# A minibinder against acetylcholine-binding protein

Acetylcholine-binding protein from the snail Lymnaea stagnalis is a soluble relative of the ligand-binding domain of nicotinic receptors. The site used here is mostly loops, with a cluster of aromatic side chains beside a more polar stretch. The 81-residue minibinder meets it mainly with two helices.

Target sequence: LDRADILYNIRQTSRPDVIPTQRDRPVAVSVSLKFINILEVNEITNEVDVVFWQQTTWSDRTLAWNSSHSPDQVSVPISSLWVPDLAAYNAISKPEVLTPQLARVVSDGEVLYMPSIRQRFSCDVSGVDTESGATCRIKIGSWTHHSREISVDPTTENSDDSEYFSQYSRFEILDVTQKKNSVTYSCCPEAYEDVEVSLNFRKKGRSEIL

Starting binder: MTRRERIVRIALRQMEVLAEYYKEYGDVSALRKQAEIQNEYLRELAGSDPSGAPTISVEEEDGRLTLVLTAGGEVLERLPL

A model of the two together, with the target as the first chain:
Amino acid sequence: LDRADILYNIRQTSRPDVIPTQRDRPVAVSVSLKFINILEVNEITNEVDVVFWQQTTWSDRTLAWNSSHSPDQVSVPISSLWVPDLAAYNAISKPEVLTPQLARVVSDGEVLYMPSIRQRFSCDVSGVDTESGATCRIKIGSWTHHSREISVDPTTENSDDSEYFSQYSRFEILDVTQKKNSVTYSCCPEAYEDVEVSLNFRKKGRSEIL
Amino acid sequence: MTRRERIVRIALRQMEVLAEYYKEYGDVSALRKQAEIQNEYLRELAGSDPSGAPTISVEEEDGRLTLVLTAGGEVLERLPL
Repeated sequence: LDRADILYNIRQTSRPDVIPTQRDRPVAVSVSLKFINILEVNEITNEVDVVFWQQTTWSDRTLAWNSSHSPDQVSVPISSLWVPDLAAYNAISKPEVLTPQLARVVSDGEVLYMPSIRQRFSCDVSGVDTESGATCRIKIGSWTHHSREISVDPTTENSDDSEYFSQYSRFEILDVTQKKNSVTYSCCPEAYEDVEVSLNFRKKGRSEIL
Repeated sequence: MTRRERIVRIALRQMEVLAEYYKEYGDVSALRKQAEIQNEYLRELAGSDPSGAPTISVEEEDGRLTLVLTAGGEVLERLPL
């Protein structure tokens, strides 16, 4: 099969509106934020304007193909795929997607979707001018699916918090931590999972004597 | 800006975000869940005076949904969906 054949078959078999659970297990979604920039911090309103990669992976085995005589991966428009309905729960703006909305599909059905997103959050930014910095917490989970349908976990790989962060930013990252929560809300009998990302950052000092 | 004014500003923006997600996904149960999540966050921001925290509720009338922001028993904003 060539790439066009694989894409055609995906469009014929994909069910974007159907969550790809397997054996009644939730779809395991891994999510990690890789910060690109902090564009603005408003210390009066406690608002932060952030740009980040939302690295998201899951498995959809209905997409798989035999790769022995075919490409092992293809890029697919997300409109042709089921994609987890992740939302940042403490956002104060809707995400602005800055990149083409394409996902990478591997022949075994693994999907990687890693949009670059600009979004505003409400965070306590007190301390952003201090050595210890401020901490902004970002909580990401499914809009509609409880824990029996979607589980969310941070990635387990070691990563450099500043790997993608702009060297021209007026801010610097001190630390990024991530943890998984499972919460039952009073509205609803089922538990909902989220990944809580804590971004510790500060204004750069007078950079240096150059 | 006072602390209360900041919290109300955040709540108003959160209502706009909830409306946008509801427009996209359309699930009423999810909308109610998300409003509760935002209310927990707003209570955390209010700290030692949680009874004064604004709350976001979902009201239904004649098949139409409205997001309602209240604080101290007073309606501060209504946003039809």

At the start, binder helix 1 runs from target Thr45 and Glu47 past Ile92 to Trp143. Helix 2 lies among target Tyr89, Trp143, Tyr185 and Tyr192, here called the aromatic pocket.

All structures and changes in binding are computed predictions, not measurements. Each round mutates the incumbent, the best design so far, and mutations carry forward only where stated.

## The two helices

Round 1. Following Ile10Thr, Arg13Tyr, Glu20Asp and Arg32Tyr, the binder is predicted to hold the target about as tightly as the starting design. Thr10 hydrogen-bonds to target Ser122, while Tyr13 stays against target Ile92 but gives up the salt bridge to Glu47. Losing the arginine also removes a like charge near target Arg120, though binder Arg9 now approaches it. Asp20 still meets target Lys94, and Tyr32 makes no lasting contact. Gains and losses may cancel.

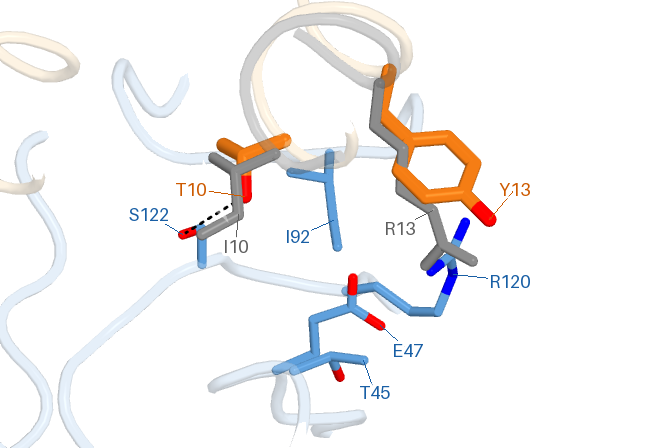
Arg13Tyr and Ile10Thr near target Glu47, Ile92, Arg120 and Ser122, with old side chains gray, new ones orange and target residues blue. The close-ups each come from a single predicted structure, whose polar contacts are dashed; the text follows the consensus of the predictions, so the two can differ.

Round 2. Ile10Thr, Ser29His, Gln34Met and Ser48Asp — predicted call: better. Met34 lies against target Tyr89 and Trp143 as the glutamine did, and its nonpolar chain may suit those rings. Thr10 adds a hydrogen bond to target Ser122, His29 only grazes target Cys187 and Cys188, and Asp48 is off the interface. No single mutation can take the credit, and all four pass into the new incumbent.

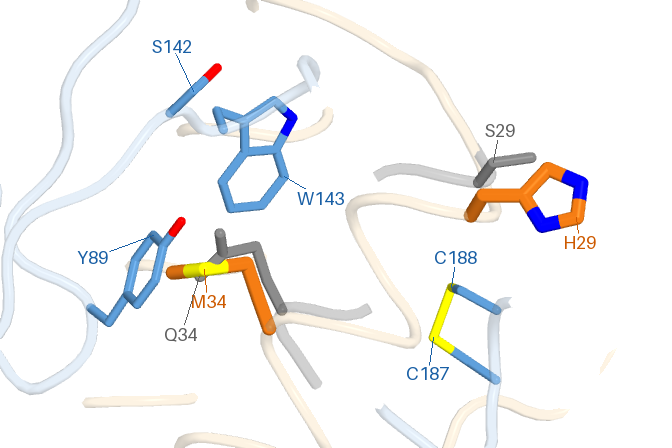
Gln34Met and Ser29His with target Tyr89, Trp143, Cys187 and Cys188.

Round 3. For the Tyr22Leu, Tyr25Phe and His29Arg variant, modelled binding is on par with the incumbent's. Leu22 settles against target Trp143, which the tyrosine only brushed, and Arg29 forms a salt bridge with target Glu190, yet there is no net gain. In the loop between the helices, Phe25 keeps its contacts with target Asp85 and Trp143, suggesting that the hydroxyl is dispensable.

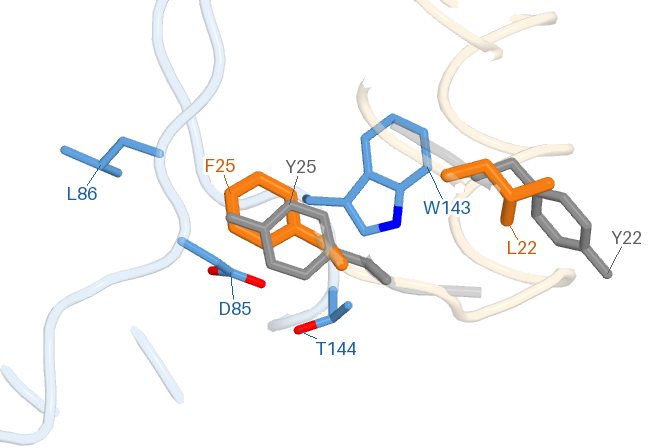
Tyr25Phe and Tyr22Leu beside target Asp85 and Trp143.

Round 4. With Lys33Arg, Met34Gln and Tyr41Phe, all in helix 2, the binder is expected to bind about as tightly as the incumbent. Binder Lys33 hydrogen-bonds to target Tyr89 and the backbone of Ser142 and Trp143. Arginine keeps the Trp143 bond and adds one to target Tyr192, so it seems a workable substitute cation among these rings. Gln34 stays on target Tyr89 and Trp143, and Phe41 stays on Asn90 and Ser122 but loses the hydrogen bond to the latter's backbone.

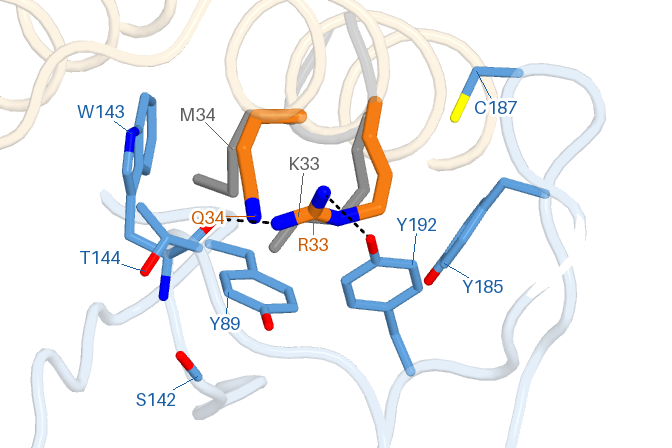
Lys33Arg and Met34Gln among target Tyr89, Trp143, Tyr185 and Tyr192.

## The edge around target Thr45

Round 5. Met1Trp, Arg9Asn and Asp27Thr — computed call: worse. Trp1 covers target Ile44 and Thr45 as the methionine did, and Thr27 remains marginal. Asn9 reduces a salt bridge with target Glu47 to a hydrogen bond and no longer reaches Thr45, which binder Arg6 also leaves. The lost charge pair is a plausible cause, though it is not tested alone.

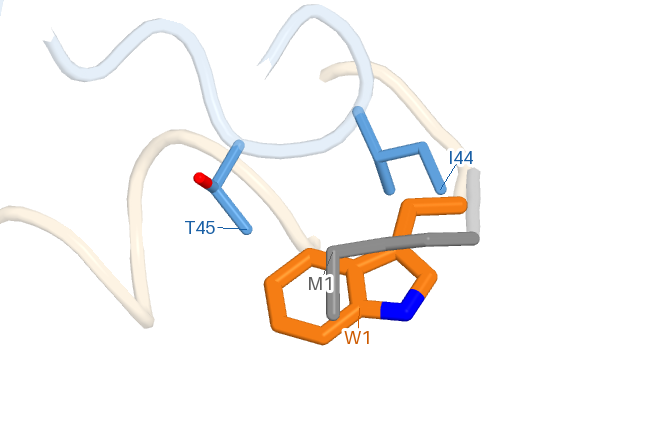
Met1Trp beside target Ile44 and Thr45.

Round 6. The Thr10Leu, Asp27Ser and Leu42Phe variant has predicted binding level with the incumbent's. Leu10 cannot hydrogen-bond to target Ser122 but rests against it and Glu47, while positions 27 and 42 make little or no contact. Packing on target Thr45 falls away, perhaps offset by new contacts from binder Gln14 to target Asn90 and Ile92.

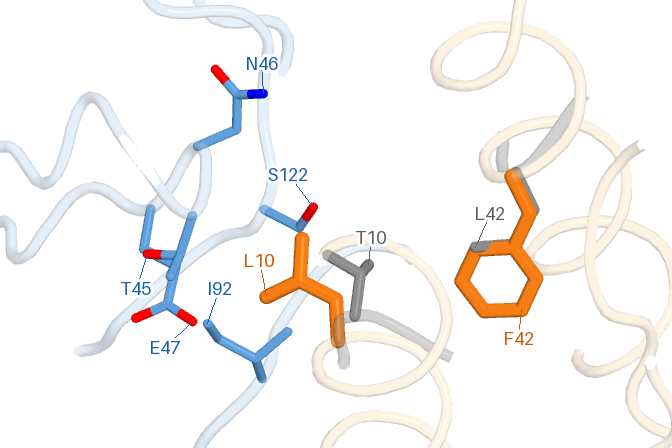
Thr10Leu and Leu42Phe with target Thr45, Glu47, Ile92 and Ser122.

## The aromatic pocket and the target's Tyr185 loop

Round 7. Following Thr10Leu, Lys33Gln and Glu36Ser, the prediction is that the binder probably binds less tightly. It adopts a different pose: Gln33 sits by target Glu47 and Ile92, Leu10 moves to target Trp143 and Thr144, and Ser36 has no steady partner. Removing both the pocket cation and the Glu36 hydrogen bonds to target Ser186 may leave too little to orient helix 2.

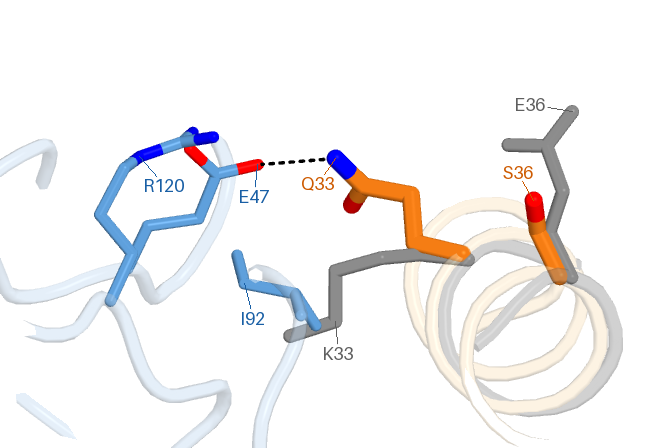
Lys33Gln and Glu36Ser, with the old binder laid onto the new pose, near target Glu47, Ile92 and Arg120.

Round 8. Glu24Asp, Ala30Met and Lys33Trp — predicted call: worse. The pose changes again. Trp33 is outside the pocket, skimming target Ile92 and Arg120, and Met30 meets target Ile92 and Ser122 where the alanine met Trp143 and Thr144. Asp24 gains a salt bridge to target Arg137. The larger side chains at 30 and 33 may not fit the original arrangement.

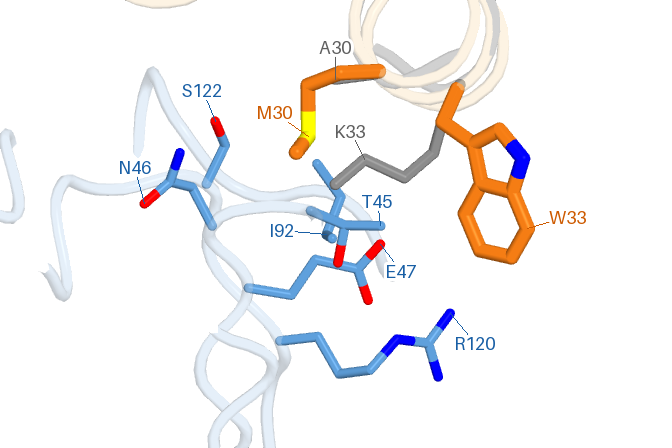
Lys33Trp and Ala30Met, with the old binder overlaid on the new pose, near target Ile92, Arg120 and Ser122.

Round 9. For the Thr10Met, Tyr25Leu and Glu36Gln variant, computed binding is weaker than the incumbent's. Gln36 preserves the glutamate's contacts with target Tyr185 and Ser186, so the cost may lie elsewhere. Met10 trades target Ser122 for Asn46, Leu25 keeps target Trp143 but loses Asp85, and the binder's N-terminal end lifts off target Thr45.

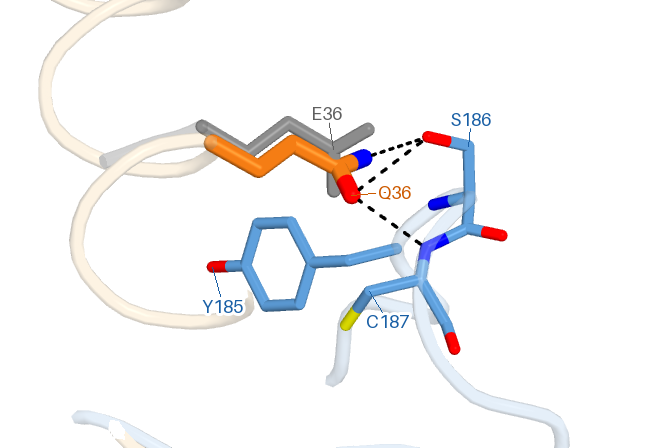
Glu36Gln against target Tyr185, Ser186 and Cys187.

Round 10. After Lys33Tyr, Met34Leu, Glu36Ser and Tyr41Gln, the binder is expected to bind far less tightly. It cannot be placed reliably on the target, so its new contacts are unknown. The replaced residues held the aromatic pocket, Ser186 and Ser122 of the target, and changing them together presumably strips helix 2 of its anchors.

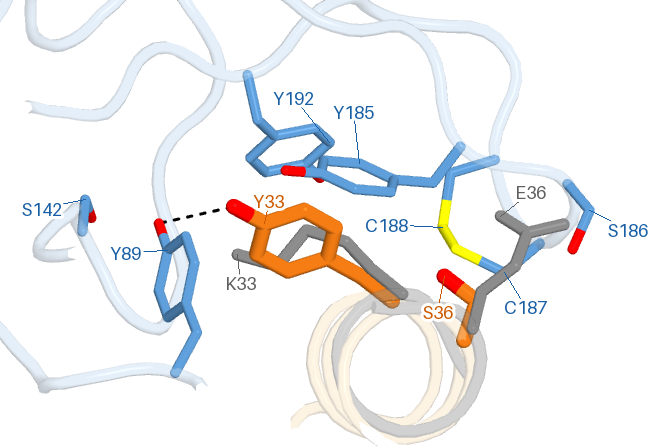
Lys33Tyr and Glu36Ser with target Tyr89, Tyr185, Ser186 and Tyr192.

## Around target Trp143 and Tyr89

Round 11. Leu18Ala, Tyr22Met and Ala71Leu — modelled call: better. In helix 1, Ala18 draws back from target Trp143 while Met22 moves against it. Binder Leu31 also reaches that ring, Lys33 leans on target Tyr89, and Glu20 forms a salt bridge with target Lys94. Less bulk may let the helices settle around the tryptophan. Leu71, on a binder strand, is off the interface. All three mutations carry forward.

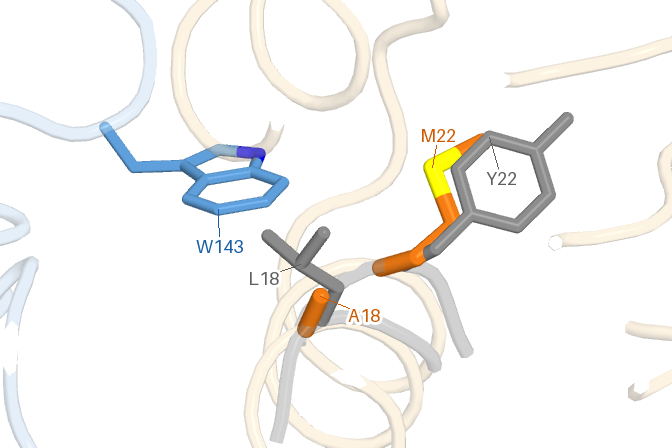
Leu18Ala and Tyr22Met around target Trp143.

Round 12. The Leu31Ala, Gln38Tyr and Tyr41Gln variant has stronger predicted binding than the incumbent. Gln41 stays against target Asn90 and exchanges a hydrogen bond to Glu196 for one to the Tyr89 backbone. Ala31 leaves target Trp143 as binder Ala18 closes on it, and Tyr38 only skims target Tyr89 and Trp143. The gain may come from the new bond or from a closer fit, and all three mutations are kept. Tyr41Gln was also in round 10, so a poor combination need not rule out each of its members.

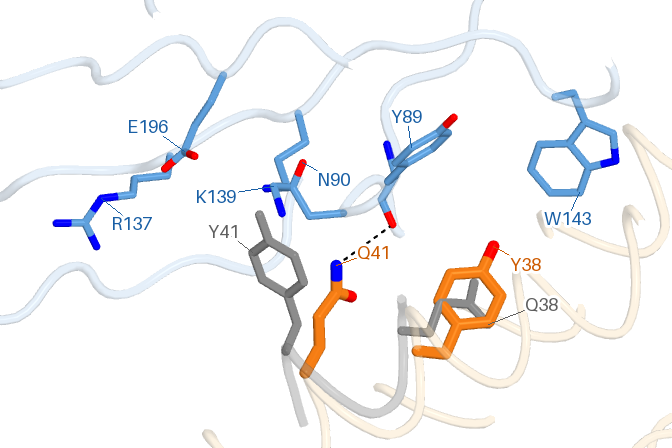
Tyr41Gln and Gln38Tyr near target Tyr89, Asn90, Trp143 and Glu196.

Round 13. Following Lys33Met, Glu36Thr and Gln41Tyr, the binder is predicted to bind slightly less tightly. Met33 still lies against target Tyr185 and Tyr192 but lacks the lysine's charge and hydrogen bonds. Thr36 loses the bonds to target Ser186, and Tyr41 bonds to target Ser122 instead of Tyr89. A slim nonpolar chain appears to fit the pocket, which may limit the loss.

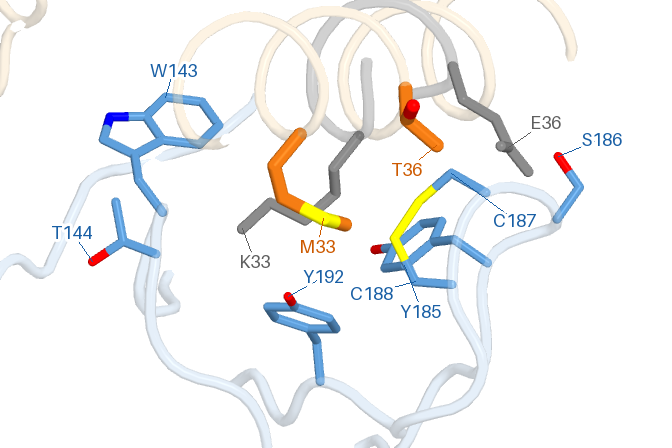
Lys33Met and Glu36Thr with target Trp143, Tyr185, Ser186 and Tyr192.

## The target's Tyr89–Lys94 loop and the adjoining pocket

Round 14. Glu20Ser — predicted call: no difference. Serine on helix 1 touches target Lys94 as the glutamate did. The incumbent has already lost the salt bridge there, and this lone mutation suggests that position 20 does not need a negative charge.

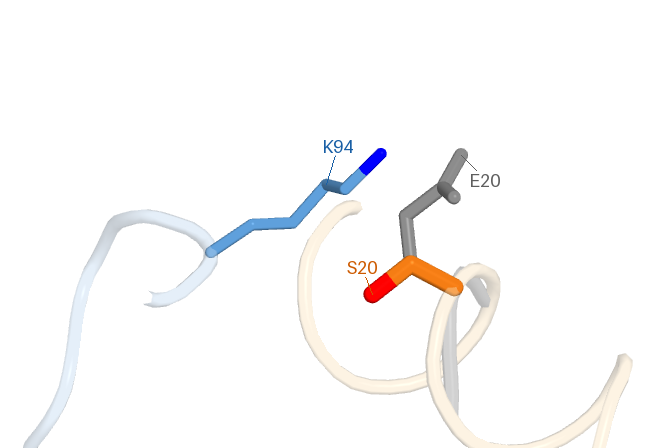
Glu20Ser beside target Lys94.

Round 15. For the His29Val, Lys33Tyr and Gln41Phe variant, modelled binding is weaker than the incumbent's. Tyr33 keeps the hydrogen bonds to the backbone of target Ser142 and Trp143, but has neither the charge nor the bond to Tyr89. Phe41 also gives up a bond to target Tyr89 and lies against Asn90, Arg137 and Lys139, while Val29 loosens contact with target Cys188. The added rings apparently do not make up for the lost polar interactions.

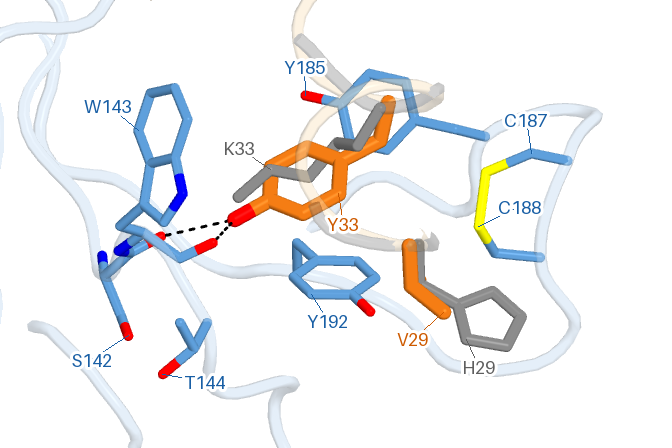
Lys33Tyr and His29Val among target Ser142, Trp143, Tyr185, Cys188 and Tyr192.

Round 16. With Met34Gln, the binder is expected to hold about as tightly as the incumbent. Gln34 stays against target Trp143 and hydrogen-bonds to the Tyr89 backbone, while binder Lys33 loses its bonds to target Tyr89 and Ser142. The exchange seems even, which cautions against crediting round 2 to the methionine alone.

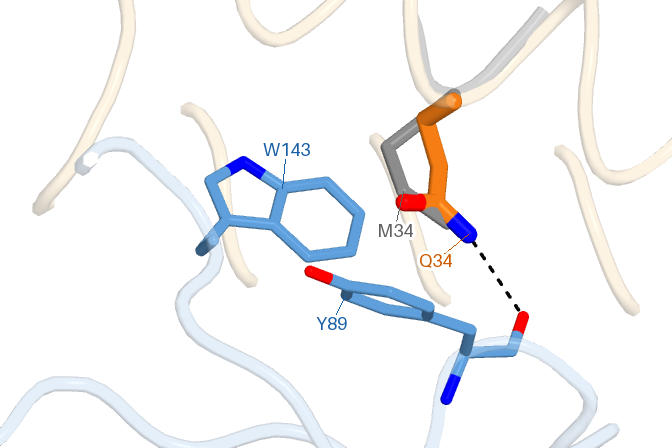
Met34Gln with target Tyr89 and Trp143.

Round 17. Ile37Leu — computed call: no difference. Both isomers reach from helix 2 to target Tyr89 and Tyr185, so nonpolar bulk seems to matter more here than where the side chain branches.

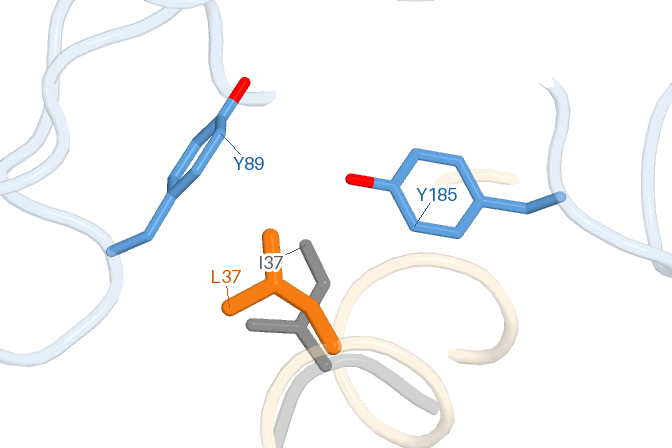
Ile37Leu with target Tyr89 and Tyr185.

Round 18. The Gln14Met variant has stronger predicted binding than the incumbent. Both side chains, on helix 1, only graze target Ala91 and Ile92, and the methionine also brushes Ser122. Elsewhere, binder Arg32 gains contact with target Cys187. A nonpolar chain may suit this patch, but such light contacts do not really explain the gain. The mutation is kept.

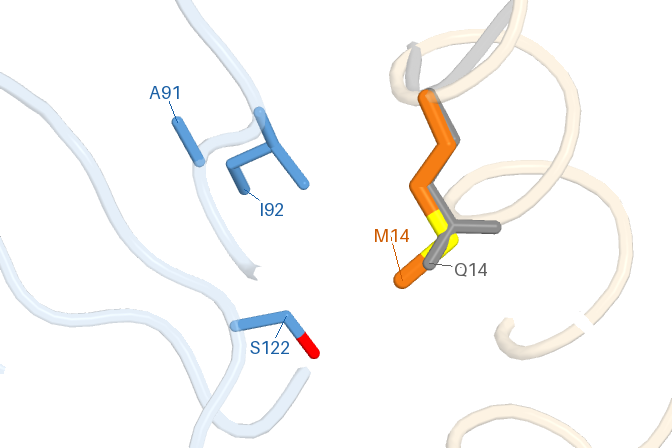
Gln14Met near target Ala91, Ile92 and Ser122.

## The whole interface

The round 18 design is the best overall, with a confidently modelled interface and far better predicted binding than the start. It carries Ile10Thr, Gln14Met, Leu18Ala, Tyr22Met, Ser29His, Leu31Ala, Gln34Met, Gln38Tyr, Tyr41Gln, Ser48Asp and Ala71Leu.

Final binder: MTRRERIVRTALRMMEVAAEYMKEYGDVHAARKMAEIYNEQLRELAGDDPSGAPTISVEEEDGRLTLVLTLGGEVLERLPL

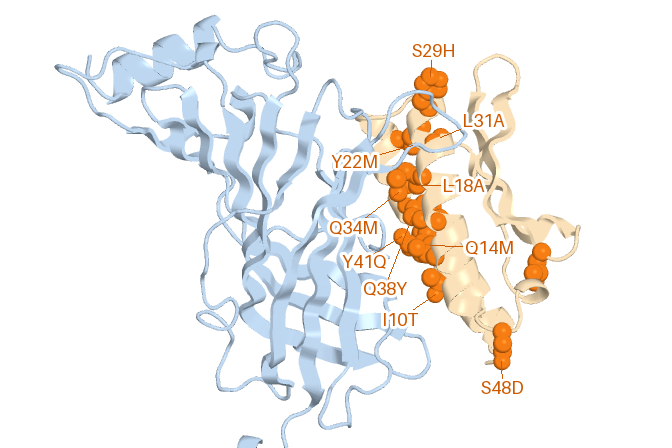
The final complex, with the target pale blue, the binder pale orange and side chains that differ from the start as orange spheres.

In the target's aromatic pocket, the predictions favor a long cation at binder position 33, lysine or arginine, that hydrogen-bonds to the Trp143 backbone. Around it they favor methionine or glutamine at 34, isoleucine or leucine at 37, and side chains that hydrogen-bond to target Ser186 and the Tyr89 backbone, as Glu36 and Gln41 do. Against target Trp143, the favored design combines small residues, Ala18 and Ala30, with the rings of Tyr21 and Tyr25, though none of these is tested alone.

Along helix 1, the favored design keeps Arg9 and Arg13 paired with target Glu47, and Val17 against target Ile92. Methionine at 14 is the only gain traced to a single mutation, while position 20 tolerates losing its charge.

The main thing to avoid is a neutral residue at 33. Every variant with one is predicted to bind worse or probably worse, by margins from slight to large, although each carries other mutations too. On thinner evidence, the predictions also disfavor bulk at 30, loss of the ring at 25 and loss of the positive charge at 9.